Side-chain swaps in a minibinder against a putative 5,10-methylenetetrahydromethanopterin reductase

The target was a putative bacterial 5,10-methylenetetrahydromethanopterin reductase.

Target sequence: MKLGFHLGYWSSAPSADERAAFSLAESLGYDSVWTAETYGSDCLTPLAWYGASTSTVKLGTNILQMSARTPAATAMAAMTLDHLSRGRFILGLGVSGPQVVEGWYGQPYPRPLARTREYVELVRKFVRRDQPVSNNDGAFYQLPLQGGSGLGKPLRSMLHPLRPEIPIYLGAEGPKNIALAAEIADGWLPIFYSPRMDDFYRGALEEGFSKPGARRSLDDFDIAATVPIVIDDDIEKAADAIRPNIALYVGGMGAKEANFHNQVFVRMGYEAECARIQRLYLEGRKSEAIASVPLAMVEDVALVGSRDKIKEDLVRWEKTAVKTLLLQGLGYSSIEAVAELLA

Starting binder: GGGSSTESGYYQGLYFTMTISPDDKDPKDKKVVFNFYKDKDDKDPLLTISIVVDPEGDILPYKMEDYDKDGIISFEQLDMIINTTFLVAQDL

Every structure and binding outcome here was predicted by modelling the interface, not measured.

Mutant 1. The binder swaps were Ser5 to Asp and Glu7 to Asp, both on the first strand. Ser5 had no consistent partner, while Glu7 lay against target Glu257. Compared with the starting design, predicted binding was about equivalent, so neither was kept. Asp5 found no partner either, and Asp7 only grazed target Glu257 and Ala258, suggesting that Glu7's extra reach mattered little.

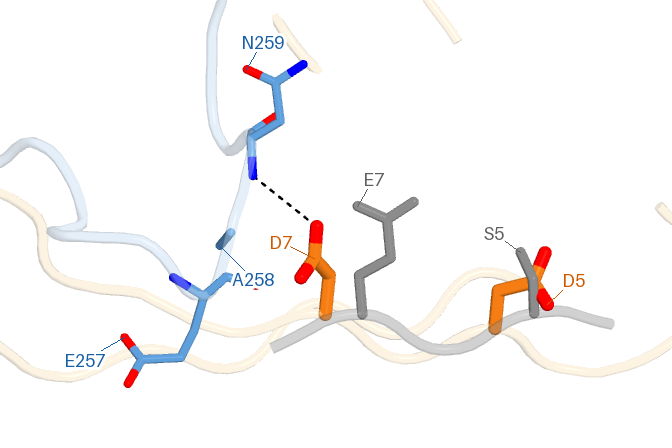
Glu7 to Asp and Ser5 to Asp, with old side chains in gray, new ones in orange, and target Glu257, Ala258 and Asn259 in blue. The close-ups each come from a single predicted structure, whose polar contacts are dashed; the text goes by what most predictions agree on, which may be fewer bonds.

Mutant 2. Next came Phe34 to Asn on the binder's third strand and Gln90 to Glu in its helix. Phe34 had brushed target Phe260, and Gln90 had hydrogen-bonded to target Lys176 and Asn177. This variant was expected to bind about as well as the starting design and was set aside. The binder shifted, with Glu90 bonding to target Tyr109 and Asn34 skimming target Met253. New first-strand hydrogen bonds may have offset packing lost at target Gly252 and Phe260.

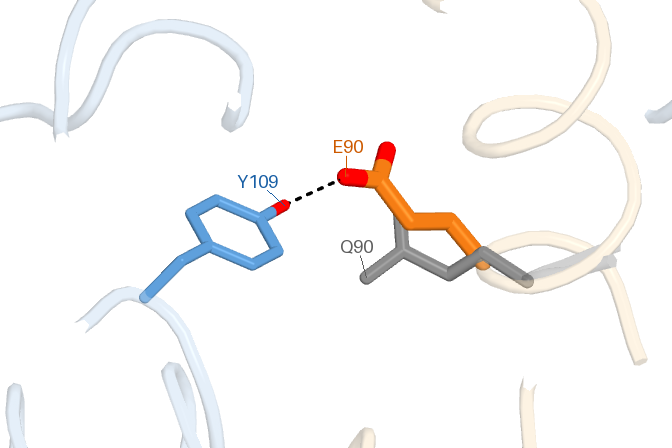
Gln90 to Glu beside target Tyr109, with the old binder overlaid on the new pose.

Mutant 3. This paired Glu7 to His with Asp58 to Ile. Glu7 had touched target Glu257. Asp58, in a binder loop, had rested against target Arg111 and Leu113 and hydrogen-bonded to the backbone of Leu113 and Ala114. Predicted binding after these swaps was far weaker, and both were dropped. The binder could not be placed reliably. Aspartate suits the exposed backbone NH groups at the start of a target helix, and isoleucine's side chain cannot bond to them. That made position 58 the likelier cause, though it was not changed alone.

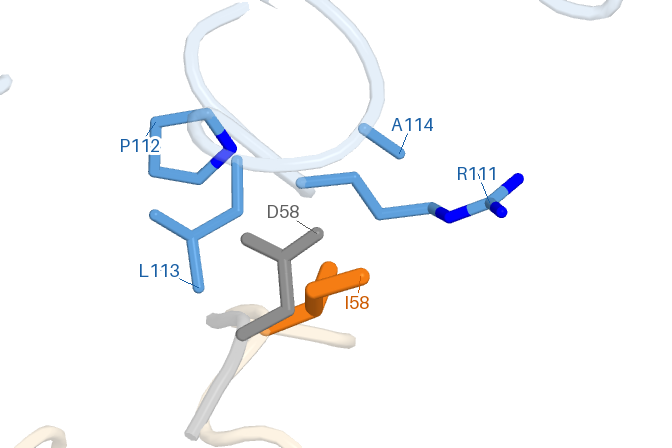
Asp58 to Ile, overlaid on the earlier pose, with target Arg111, Pro112, Leu113 and Ala114.

Mutant 4. The swaps were Thr84 to Leu in the binder helix and Leu92 to Tyr at the chain's end. Thr84 had contacted target Phe260, while Leu92 had no regular partner. Calculations indicated that the pair was roughly neutral toward complex formation, and it was not kept. Leu84 reached target Met253 as well as Phe260, Tyr92 bonded to the backbone of target Asn259, and binder Met80 met target Leu248. The contacts did not explain why these additions brought no gain.

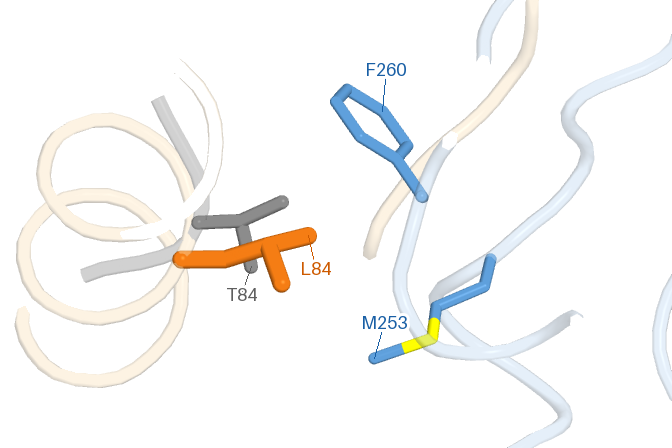
Thr84 to Leu with target Met253 and Phe260.

Mutant 5. Asp58 to Tyr came with Val88 to Tyr. Binder Asp58 had held the target backbone at Leu113 and Ala114, and Val88, in the helix, had leaned on target Phe260. Against the starting design, the prediction was far weaker binding, so both were discarded. No dependable bound arrangement emerged. Losing the aspartate's hydrogen bonds was again plausible as a cause, although extra bulk at 88 could have contributed.

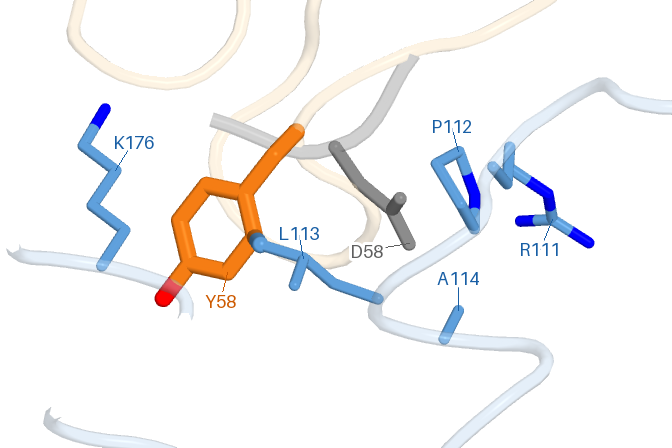
Asp58 to Tyr with target Arg111 through Ala114 and Lys176.

Mutant 6. Two neighbours in the binder loop changed, Gly57 to Arg and Asp58 to Leu. Gly57 had lightly touched target Leu113 and Lys176, beside Asp58's bonds to the target backbone. The variant was predicted to bind far less avidly than the starting design and was dropped. Its placement was uncertain. Leucine resembles aspartate in shape but lacks the carboxylate, pointing to a need for polar chemistry here. Replacing a flexible glycine may also have strained the loop.

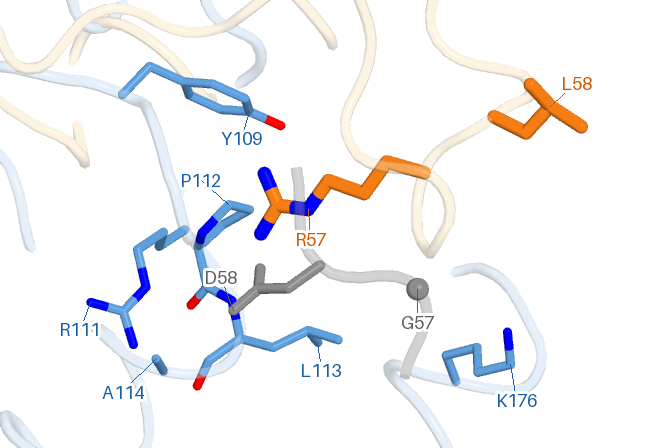
Gly57 to Arg and Asp58 to Leu, overlaid on the earlier pose, with target Tyr109, Arg111 through Ala114, and Lys176.

Mutant 7. This combined Ile59 to Arg and Gln90 to Arg. Binder Ile59 had nestled against target Tyr109 and Pro112 while pairing backbones with Arg111, and Gln90 had bonded to target Lys176 and Asn177. Computed binding afterwards was far weaker, and neither swap survived. There was no trustworthy complex to inspect. Added positive charge near target Arg111 and Lys176 may have been unfavorable, as may the loss of hydrophobic packing at 59.

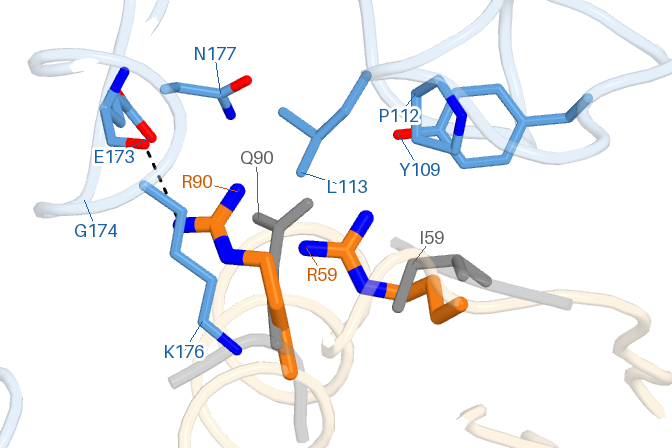
Ile59 to Arg and Gln90 to Arg with target residues including Tyr109, Pro112, Lys176 and Asn177.

Mutant 8. The swaps were Tyr11 to Arg and Gln90 to Asn. On the binder's first strand, Tyr11 had covered target Gly252, Met253 and Phe260 and bonded to the Gly252 backbone. Gln90 had engaged target Lys176 and Asn177. The calculations indicated that the pair strongly disfavored complex formation, so it was rejected. Modelling gave no reliable binding mode. Trading an aromatic ring for a charge on a nonpolar patch probably hurt, but the shorter amide at 90 could not be excluded.

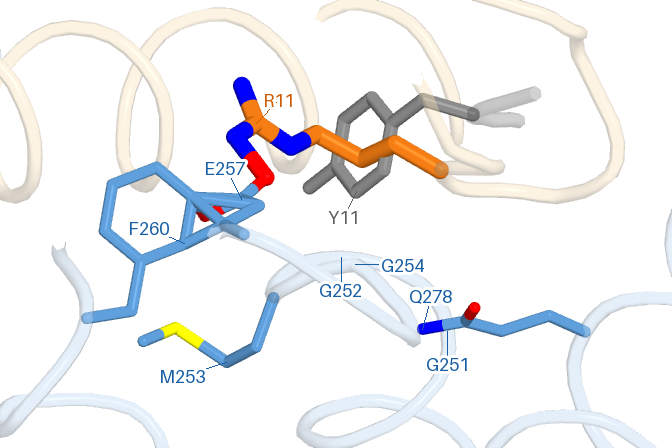
Tyr11 to Arg with target residues including Gly252, Met253 and Phe260.

Mutant 9. Glu7 to Arg and Tyr10 to His both altered the binder's first strand. Glu7 had sat against target Glu257, and Tyr10 had skimmed target Met253 through Ala255 and Gln278. Relative to the starting design, modelled binding was about equal, and the swaps were left out. His10 used its backbone to bond to target Gln278 and contacted Leu282. Arg7 hardly reached target Glu257, perhaps explaining why the seemingly attractive charge reversal achieved little.

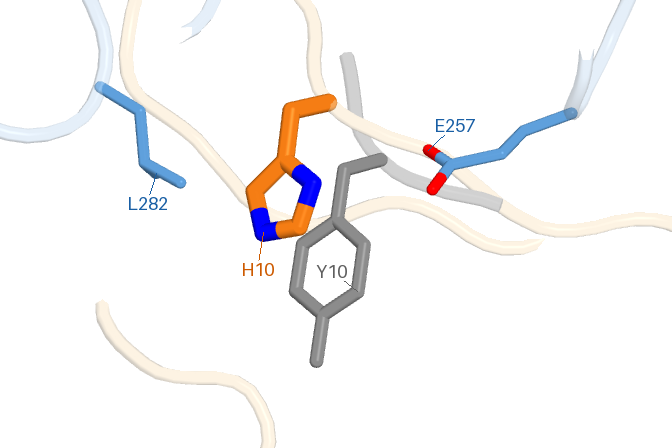
Tyr10 to His with target Glu257 and Leu282.

Mutant 10. Asp58 to Trp was tried with Thr84 to Tyr. Binder Asp58 had bonded to target Leu113 and Ala114, and Thr84 had met target Phe260. This variant was expected to bind much less tightly than the starting design and was discarded. The complex could not be modelled with confidence. Every mutant lacking Asp58 had now fared badly, suggesting that a larger surface could not replace its hydrogen bonds.

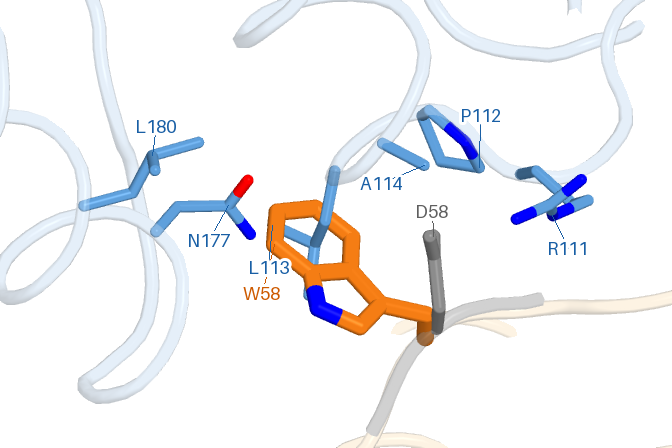
Asp58 to Trp, overlaid on the earlier pose, with target Arg111 through Ala114, Asn177 and Leu180.

Mutant 11. Glu7 to Asp returned alongside Ile59 to Phe. Glu7 had contacted target Glu257, and Ile59 target Tyr109, Arg111 and Pro112. Predicted binding after the swaps was about the same, so the starting design remained the best design so far. Asp7 bonded to the backbone of target Lys256, while Phe59 preserved isoleucine's packing and backbone bond. Position 59 apparently had room for a larger hydrophobic side chain.

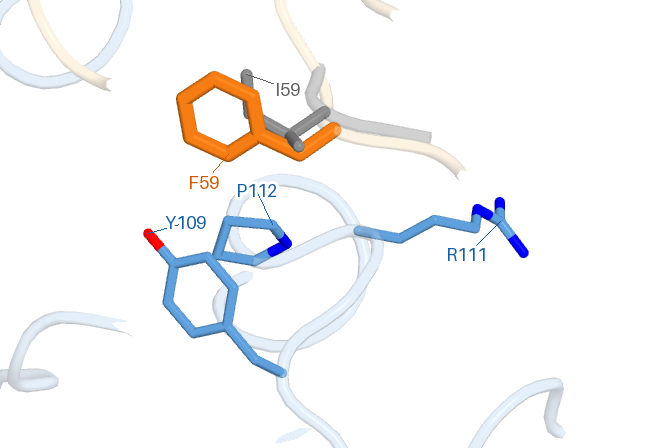
Ile59 to Phe with target Tyr109, Arg111 and Pro112.

Mutant 12. The binder helix received Leu87 to Glu and Val88 to Ala. Leu87 had grazed target Glu173, and Val88 had rested on target Phe260. Calculations indicated that the pair favored complex formation, and it was carried forward in the best design so far. Glu87 still only grazed target Glu173, Ala88 had no stable partner, and binder Phe16 left target Phe260. Binder Met80 gained contact with target Leu248, but had done so without benefit in mutants 4 and 11. The contacts therefore left the improvement unexplained.

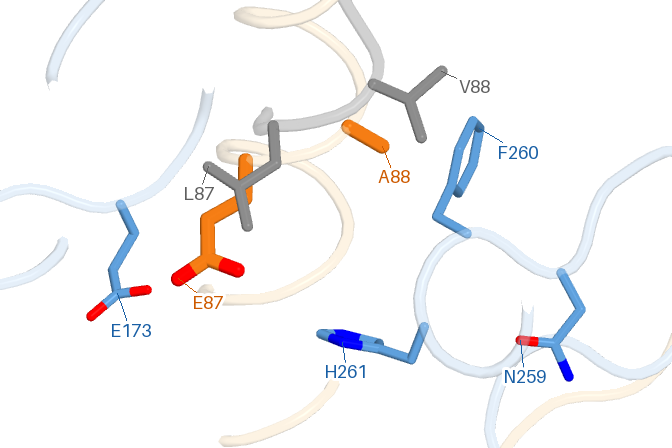
Leu87 to Glu and Val88 to Ala with target Glu173, Asn259, Phe260 and His261.

Mutant 13. On that background came Glu7 to Gln and Phe16 to Tyr. Glu7 had touched target Glu257 and Ala258, and Phe16, on the binder's second strand, target Met253. Versus the best design so far, predicted binding was weaker, and both were dropped. Gln7 kept only faint contact, while Tyr16 lay against target Gly254 and Phe260. Despite some new contacts elsewhere, binder Ile59 and Tyr62 lost packing on target Tyr109 and Glu102 respectively, and binder Asp79 lost its bond to target Gln99. Those losses may have outweighed the gains.

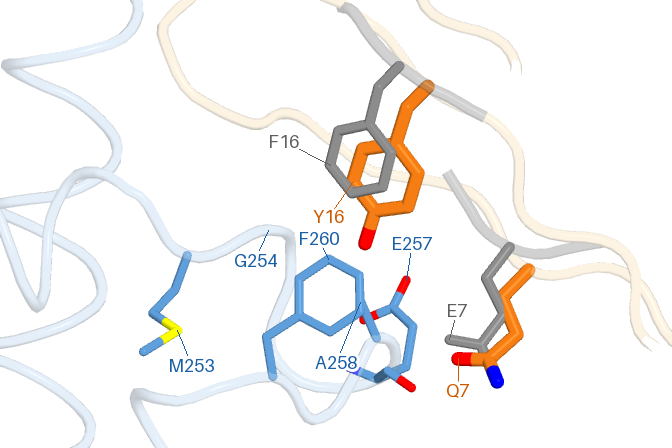
Glu7 to Gln and Phe16 to Tyr with target Met253, Gly254, Glu257, Ala258 and Phe260.

Mutant 14. The swaps were Tyr10 to Arg and Tyr62 to Lys. Tyr10 had paired backbones with target Gly254 and touched Leu282. Tyr62, on the binder's fifth strand, had sat among target Pro98, Glu102, Tyr109 and Pro110, hydrogen-bonding to Glu102. The variant was predicted to bind far less avidly than the best design so far and was rejected. No convincing placement was found. Lysine could in principle pair with glutamate but probably could not replace the ring's packing, though losing Tyr10 may also have mattered.

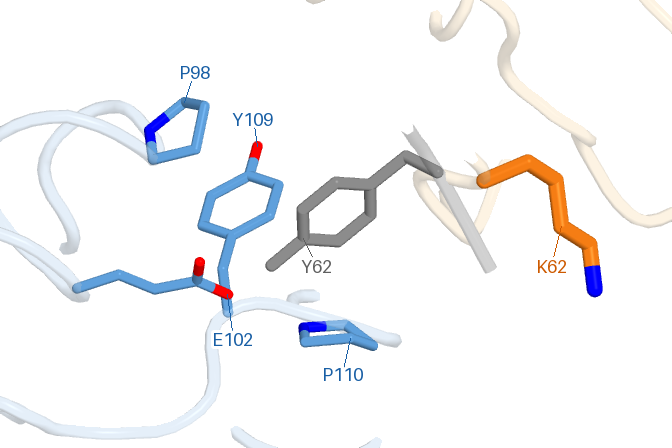
Tyr62 to Lys with target Pro98, Glu102, Tyr109 and Pro110.

Mutant 15. Phe16 to Asp came with Pro61 to Ser. Binder Phe16 had leaned on target Met253, while Pro61, on the fifth strand, had no lasting contact. Computed binding after these swaps was stronger, and both were kept. Asp16 retained the Met253 contact and bonded to the backbone of target Gly254. Binder Gln12 gained bonds to the target backbone at Leu248 and Gly251, and binder Met18 reached target Ala255. A small acceptor plausibly let this glycine-rich target loop settle closer. Ser61 had no steady partner, but an indirect contribution remained possible.

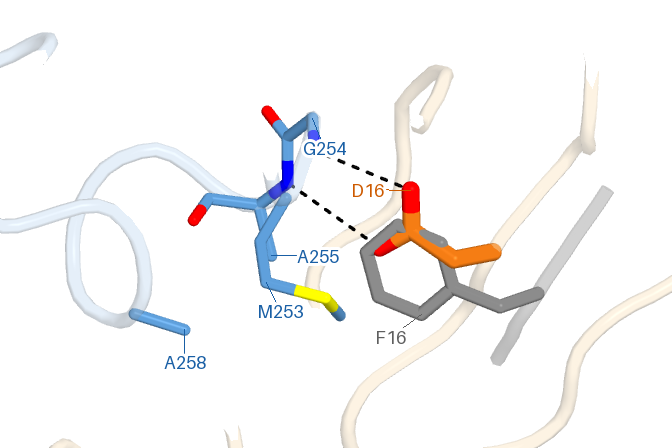
Phe16 to Asp with target Met253, Gly254, Ala255 and Ala258.

Mutant 16. This paired Tyr11 to Leu with Asp58 to Gly. Tyr11 had covered target Gly251 through Met253, and Asp58 had bonded to target Leu113 and Ala114. Calculations indicated that the pair strongly disfavored complex formation relative to the best design so far, so it was dropped. Leu11 still touched target Gly252 and Met253, but Gly58 made no stable contact, and binder Asp16 lost its bond to target Gly254. Since glycine adds no bulk, missing aspartate interactions fitted the results at 58 better than crowding alone.

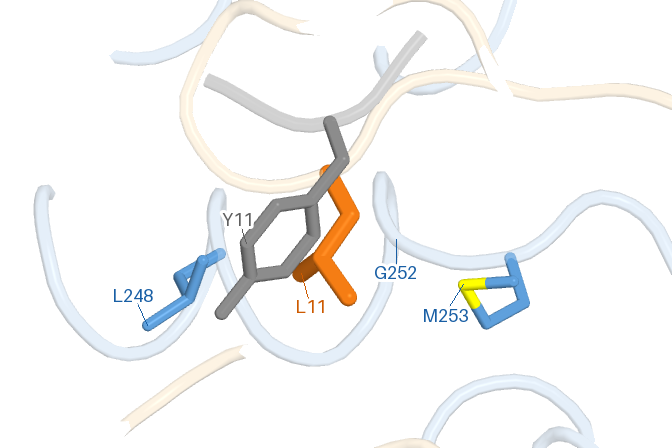
Tyr11 to Leu with target Leu248, Gly252 and Met253, the old binder overlaid on the new pose.

The overall best was mutant 15, predicted to bind far better than the start. It carried Phe16 to Asp, Pro61 to Ser, Leu87 to Glu and Val88 to Ala.

Final binder: GGGSSTESGYYQGLYDTMTISPDDKDPKDKKVVFNFYKDKDDKDPLLTISIVVDPEGDILSYKMEDYDKDGIISFEQLDMIINTTFEAAQDL

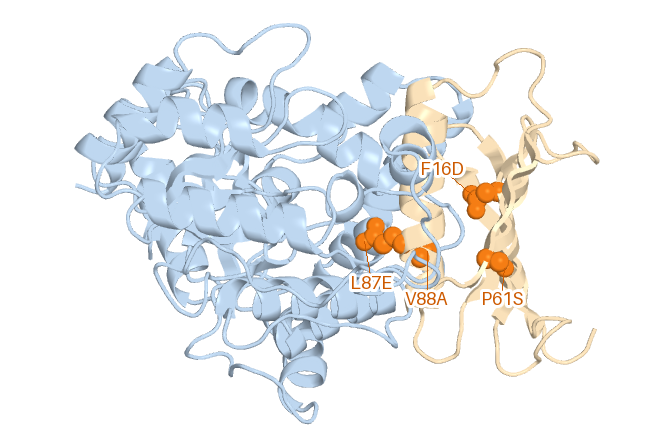
The final complex, with the target pale blue, the binder pale orange, and side chains that differ from the start as orange spheres.

The predictions favored a binder that hydrogen-bonded to exposed target backbone in two places. At target Leu113 and Ala114, they favored binder Asp58, supported by a hydrophobic Ile or Phe at 59 and by Tyr62 against the nearby proline and tyrosine patch. At the target loop around Met253, they favored binder Tyr11 for packing, with Tyr10, Gln12 and a small acceptor, Asp16, supplying hydrogen bonds. The binder helix added polar contacts to target Gln99 and Asn177, and did best with Glu87 and Ala88 together.

Designs fared worse when they replaced binder Asp58, put Tyr at 16, or put positive side chains at 11, 59 or 62, whereas position 7 tolerated either charge. Because all swaps came in pairs, these single-position preferences remained inferences, with Asp58 the best supported.